Side-chain replacements in a nanobody against a bacterial metal receptor

The target was a bacterial helical backbone metal receptor.

Target sequence: KENLITPNPKLRACYLIWKDPYMTVGADTFIHDMLSHCGFENVFGNQLRYPVITVDDIRKANPSHLFLSSEPYPFSEKHIEALQKEFPITNIQFV

Starting nanobody, numbered sequentially along the chain: QVQLVESGGGLVQPGRSLRLSCAASGYNIGDYLAAWYRQAPGKQRELVASIPDPTKIRYADSVKGRFTISRDNGKNTVYLQMNSLKPEDTAVYYCNVDLGKYWGQGTQVTVSS

Computed backbone of the complex, before any changes:
């Protein structure tokens, strides 16, 4: 509502729900739909369910945003710090 | 139309066991992430157990060793086995599938002398 300019292209996001191993969300999940409604492209939207991914997979996908859930895995500030070292220019946030 | 229906709650004495069931209809829970949450009076809803696939399970610290989440895809049902119940476990328990997408209406568990 506050922004009259619609981004084009969409911001590219990876949403993490689990660690050891990292797991993300694919196209047939609720969170994927929510990312789309918020104007993000899910960089793993070509996969289904909750794919297991590595740091290298995230690097190759090159998202501008990396979202960390508090549930089911309790990501915390230490996880942001570790991921920020791997992805220095990526916007990393809790959701 | 999708429904998740929890059952198995009730009033029990401390130290006893209950088994909660979450039966899905209109939707195949398959390998979607399933979870149990609980909400005690005056508290925020909290995650109790989650099962994103058969090999990955996580429990809240307060229930580790006492509760077990499982699923039976043949019955399209998710379970929470609750052993060694404590008064602190008193809450409404909710089933969730696909991280916030489908919720049941809850089943009351009361642990009291």
């Amino acid at each position: 509502k506050e922004n009259l300019i619609t981004p084009n292209p969409k911001l590219r996001a990876c949403y993490l729900i689990w660690k050891d191993p990292y797991m993300t969300v694919g196209a047939d999940t609720f969170i994927h739909d929510m990312l789309s409604h918020c104007g993000f492209e899910n960089v793993f939207g070509n996969q289904l369910r909750y794919p297991v991914i590595t740091v290298d997979d995230i690097r190759k996908a090159n998202p501008s945003h990396l979202f960390l859930s508090s549930e089911p895995y309790p990501f915390s500030e230490k996880h942001i710090e570790a991921l920020q070292k791997e992805f220095p220019i990526t916007n990393i946030q809790f959701v | 139309q999708v429904q998740l229906v929890e059952s198995g709650g009730g009033l029990v004495q401390p130290g006893r066991s209950l088994r909660l069931s979450c039966a899905a209809s209109g939707y195949n829970i398959g390998d979607y992430l399933a979870a149990w949450y609980r909400q005690a009076p005056g508290k925020q809803r909290e995650l109790v157990a989650s099962i994103p696939d058969p090999t990955k399970i996580r429990y809240a610290d307060s229930v580790k060793g006492r509760f077990t989440i499982s699923r039976d895809n043949g019955k399209n049902t998710v379970y929470l086995q609750m052993n060694s119940l404590k008064p602190e476990d008193t809450a409404v328990y909710y089933c969730n599938v696909d991280l916030g997408k489908y919720w049941g209406q809850g089943t009351q568990v009361t642990v009291s002398s």

All structures and effects on binding were computed and have not been tested by experiment.

With K101L, the binder was predicted to hold the target less firmly than the starting design did. Lysine and leucine at this CDR3 position both lay against target F30, so the contacts did not explain the loss, although removal of the positive charge may have contributed. The starting design remained the current lead.

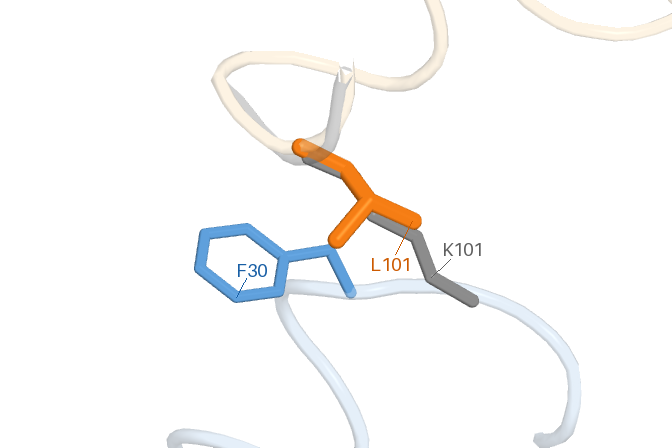
K101L is shown beside target F30, with the old side chain gray, the new one orange and target residues blue. Here and below, any dashes link polar atoms that lie close in one sampled model; the text goes by what most predictions agree on, which may be fewer bonds.

The computed outcome of D31G was a large loss of binding. Binder D31, in CDR1, had rested against target R49 and formed a salt bridge with it, whereas the variant could not be placed reliably on the target. Glycine removes the charge and loosens the backbone, and either change could have been responsible.

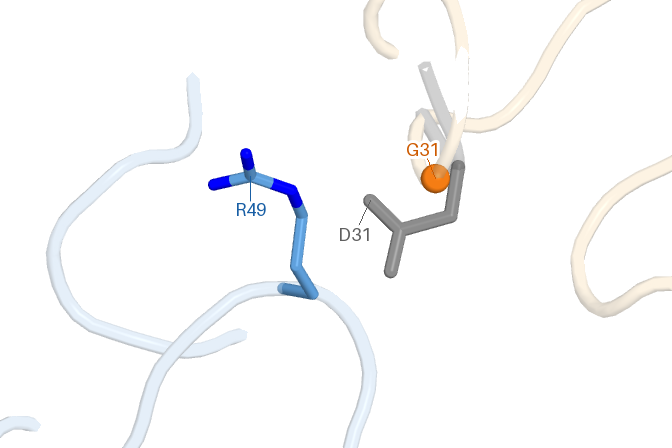
D31G is shown near target R49, with the variant laid onto the earlier design's pose.

The Y32Q replacement severely compromised predicted affinity. Binder Y32, also in CDR1, had lain against target D28, R49 and Y50, making hydrogen bonds to R49 and to both the side chain and backbone of D28. No dependable binding arrangement emerged with glutamine, which can form hydrogen bonds but presumably could not substitute for the broad, rigid ring.

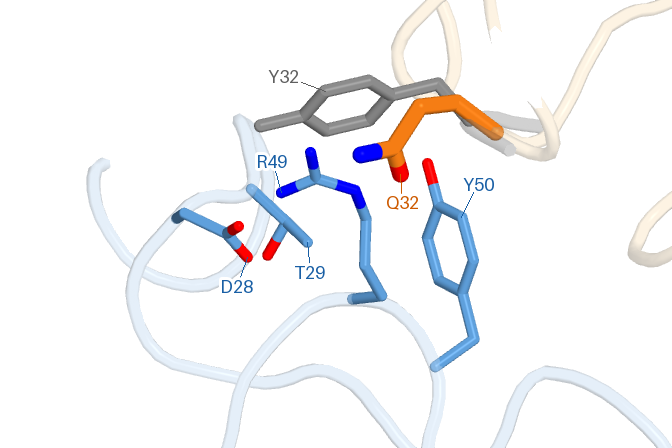
Y32Q is shown with target D28, T29, R49 and Y50, with the variant laid onto the earlier design's pose.

In silico, the K101Y variant's affinity declined relative to the current lead. Tyrosine kept the contact with target F30, while binder D98 lost its contact with target T29. An aromatic partner for F30 apparently did not make up for the charged lysine.

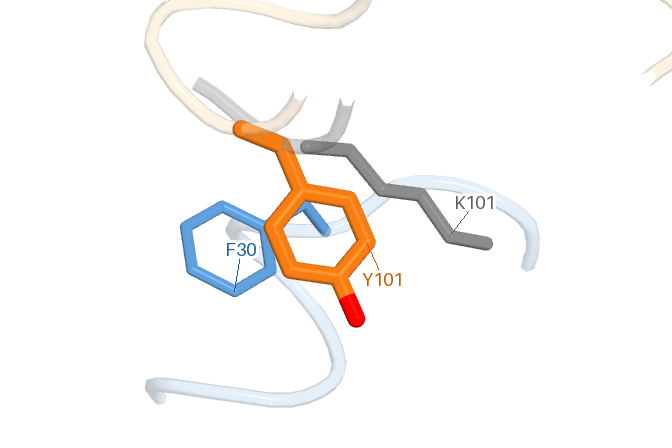
K101Y is shown beside target F30.

With K101R, the modeled binder held the target more firmly, and this variant became the current lead. Arginine retained the F30 contact and added a salt bridge to target D33 and a hydrogen bond to the backbone of target T29. Its longer reach and broad guanidinium group probably gave access to partners that lysine had missed.

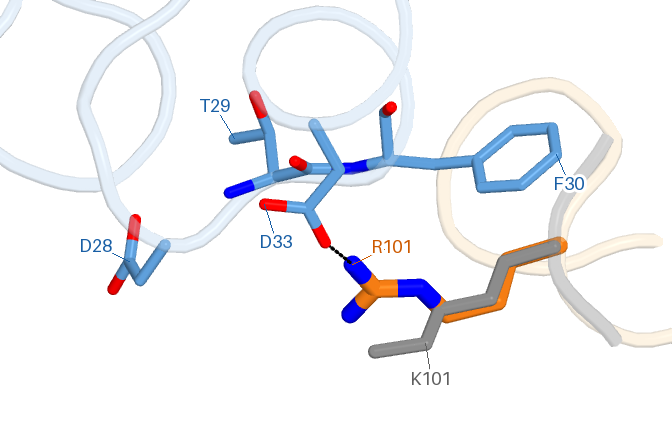
K101R is shown with target D28, T29, F30 and D33.

The predicted outcome of K56V was a loss of binding. In CDR2, binder K56 had stretched across target W18, P21 and M23, but valine reached only W18. The short, branched side chain seemed to cover too little of this nonpolar patch.

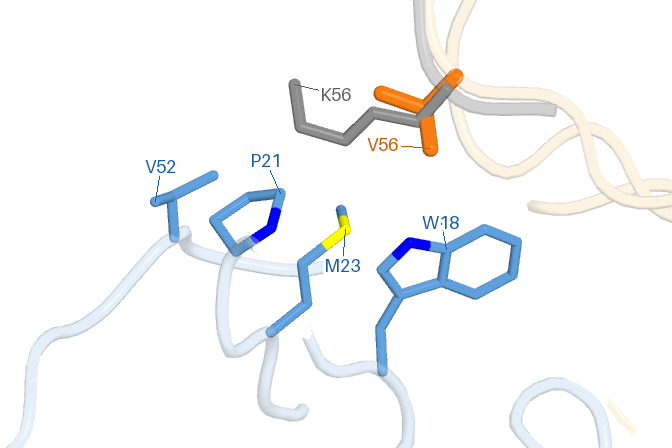
K56V is shown with target W18, P21, M23 and V52.

The K56H replacement boosted computed affinity and joined K101R in the current lead. Histidine touched the same target residues as lysine, W18, P21 and M23, so no new partner accounted for the gain. A flat, less flexible ring may have fitted better against the tryptophan and proline.

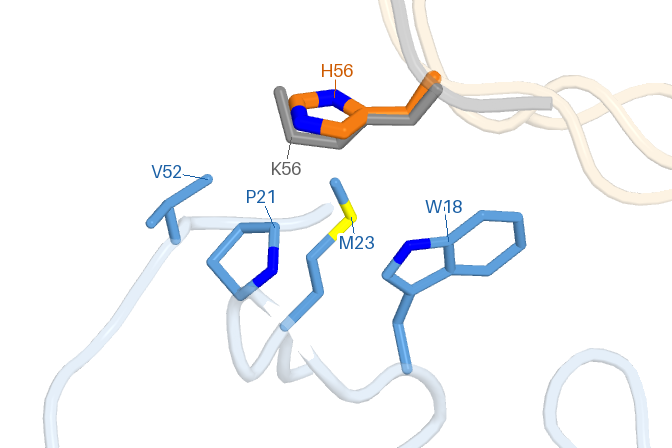
K56H is shown with target W18, P21, M23 and V52.

In silico, the R58K variant's affinity fell below that of the current lead. Binder R58, in CDR2, had contacted target W18, Y73 and P74, and lysine kept only the first two. Contacts were also lost between binder framework residue L47 and target E71, and between binder D98 and target F30. Since the charge was unchanged, arginine's length and flat end group were the likely advantages among these rings.

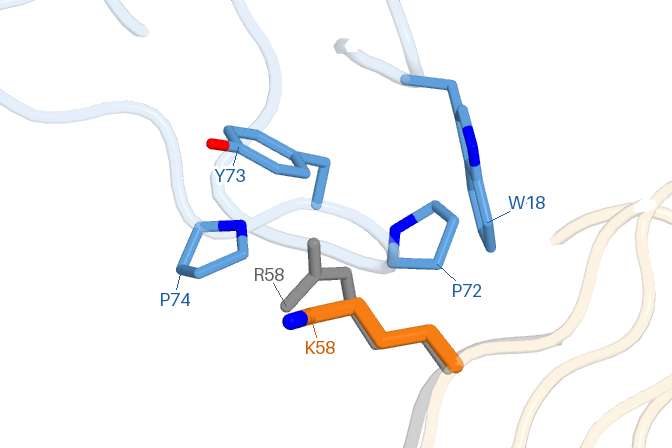
R58K is shown with target W18, P72, Y73 and P74.

With D98R, the binder was predicted to hold the target far less firmly. Binder D98, in CDR3, had sat against target T29 and F30, with hydrogen bonds to the F30 backbone and to target Y50. The variant adopted a different pose, with R98 against target F94 and V95. A long, positive side chain probably could not occupy a site suited to a small hydrogen-bond acceptor.

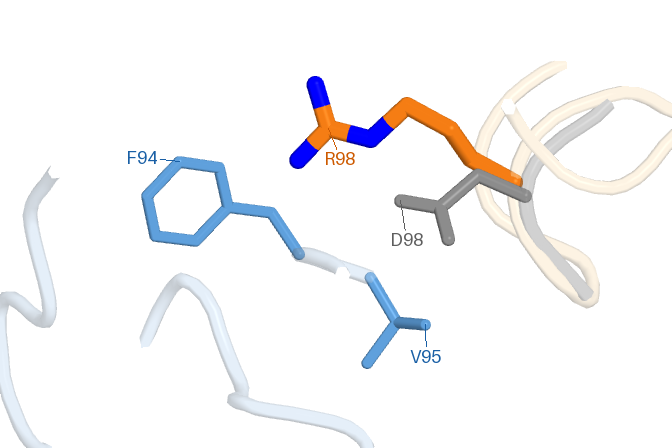
D98R is shown with target F94 and V95, with the old binder laid onto the new pose.

The modeled outcome of R101Y was a loss of binding. In the current lead, binder R101 touched target F30 and paired with target D33, though its hydrogen bond to T29 was no longer seen. Tyrosine kept only the F30 contact, and binder H56 also lost touch with target M23. The result was consistent with the salt bridge contributing more than an added ring.

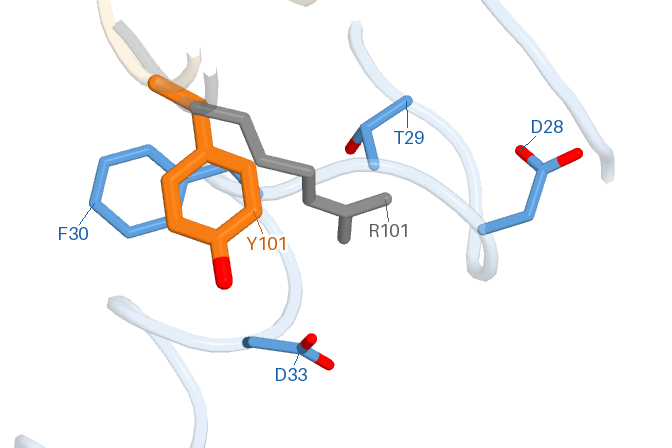
R101Y is shown with target D28, T29, F30 and D33.

The L33F replacement left predicted affinity essentially unchanged and was not carried forward. At this CDR1 position, both residues lay against target Y50 and hydrogen-bonded to it through their own backbone. Phenylalanine also reached target P72, as leucine had in the starting design, but binder H56 lost its contact with target M23. The two changes may have offset each other.

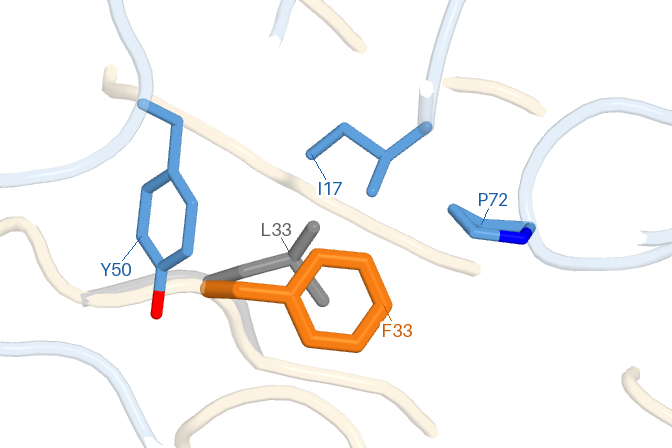
L33F is shown with target I17, Y50 and P72.

In silico, the Y32E variant's affinity dropped far below that of the current lead. Glutamate formed a salt bridge with target R49 and a hydrogen bond with target Y50, but lost the tyrosine's packing against Y50 and all its interactions with target D28. As with glutamine, polar groups seemed a poor substitute for the ring, and the nearby D28 may also have repelled the new negative charge.

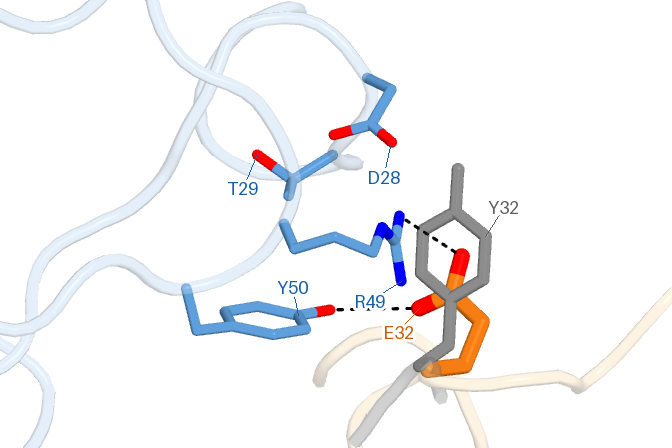
Y32E is shown with target D28, T29, R49 and Y50.

With I57F, the modeled binder held the target about as firmly as before, and the current lead was retained. Isoleucine and phenylalanine at this CDR2 position each only grazed target W18, so the larger side chain appeared to add no useful contact.

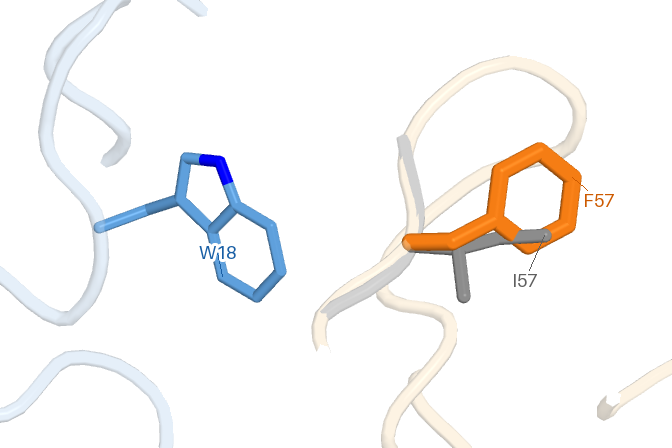
I57F is shown near target W18.

The computed outcome of H56M was a loss of binding. Methionine contacted target W18, P21 and M23 just as histidine did, leaving the difference unexplained by the contacts. Together with the lysine and valine results, this suggested that the patch favored a flat ring over a flexible or branched chain.

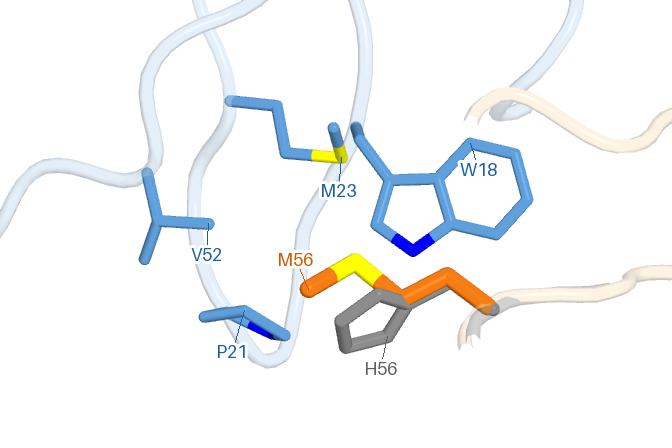
H56M is shown with target W18, P21, M23 and V52.

The D98L replacement sharply reduced predicted affinity, and the complex could not be modeled with confidence. Leucine resembles aspartate in shape, but its side chain cannot accept hydrogen bonds from target Y50 or the F30 backbone. This pointed to a need for polar chemistry as well as compact size.

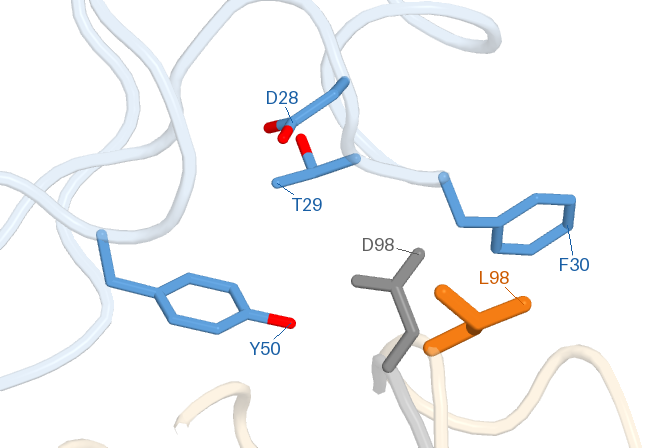
D98L is shown with target D28, T29, F30 and Y50, with the variant laid onto the earlier design's pose.

In silico, the I57S variant's affinity was on par with the current lead, which stayed in place. Serine, like isoleucine, made only marginal contact with target W18. Tolerance of both a small polar residue and a large aromatic one suggested that this side chain contributed little to the interface.

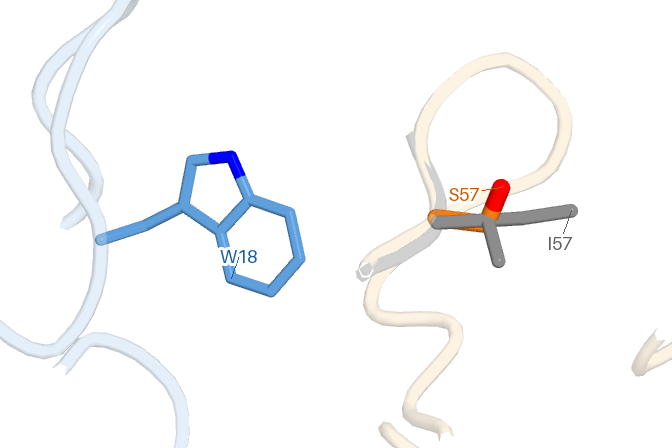
I57S is shown near target W18.

With D98H, the binder was expected to hold the target much less firmly, and no reliable pose was found. Histidine can form hydrogen bonds, but it is bulkier than aspartate and lacks the negative charge. Polarity alone therefore seemed insufficient to preserve the links to target Y50 and the F30 backbone.

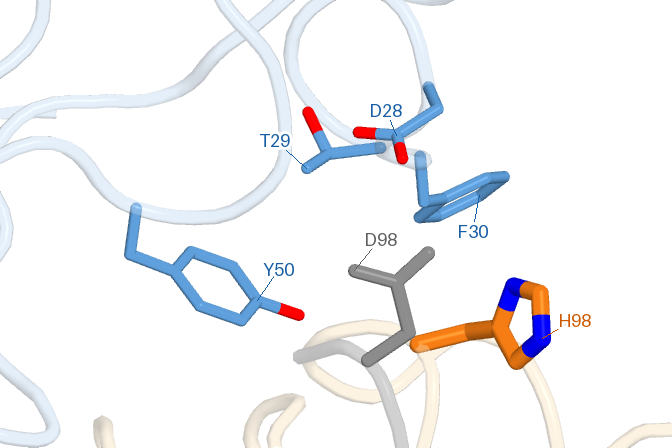
D98H is shown with target D28, T29, F30 and Y50, with the variant laid onto the earlier design's pose.

The predicted outcome of L33I was a loss of binding. Isoleucine preserved both the backbone hydrogen bond and the packing against target Y50, so the contacts offered no explanation. Unlike leucine and phenylalanine, it branches next to the backbone, which may have strained the loop.

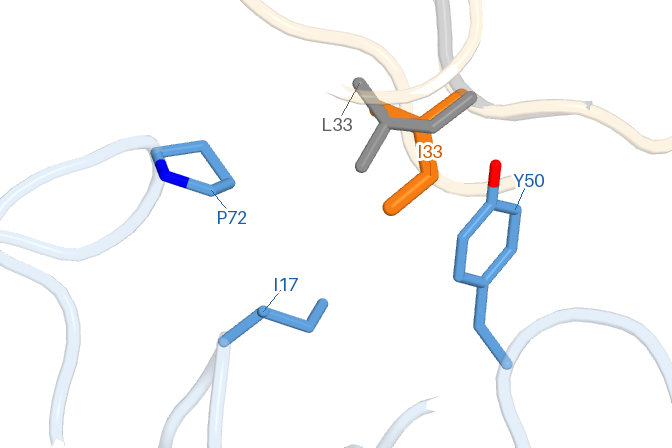
L33I is shown with target I17, Y50 and P72.

The best design overall carried K56H/K101R. Its interface was modeled with confidence, and its predicted binding was far stronger than that of the starting nanobody.

Final sequence: QVQLVESGGGLVQPGRSLRLSCAASGYNIGDYLAAWYRQAPGKQRELVASIPDPTHIRYADSVKGRFTISRDNGKNTVYLQMNSLKPEDTAVYYCNVDLGRYWGQGTQVTVSS

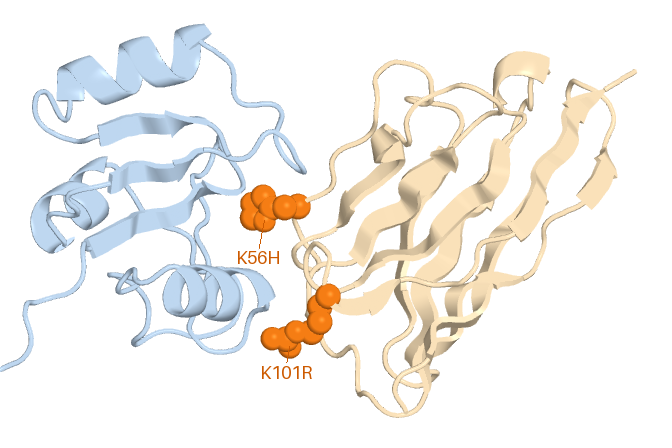
The final complex is shown with the target pale blue, the binder pale orange and the side chains that differ from the start as orange spheres.

The predictions favored keeping binder D31, Y32 and D98, where every replacement tried caused a large loss. These supplied an acidic partner for target R49, a hydrogen-bonding aromatic ring against target D28, R49 and Y50, and a compact carboxylate for target Y50 and the F30 backbone. They also favored arginine at binder position 101 to reach target D33, histidine at 56 over target W18, P21 and M23, and arginine at 58 along target W18, Y73 and P74. Position 33 accepted leucine or phenylalanine, and position 57 was indifferent to the replacements tried. Binder Y37, L47, P52 and L99 also contacted the target but were not varied. The models argued against glycine at 31, glutamine or glutamate at 32, isoleucine at 33, valine or methionine at 56, lysine at 58, larger or nonpolar residues at 98, and uncharged residues at 101.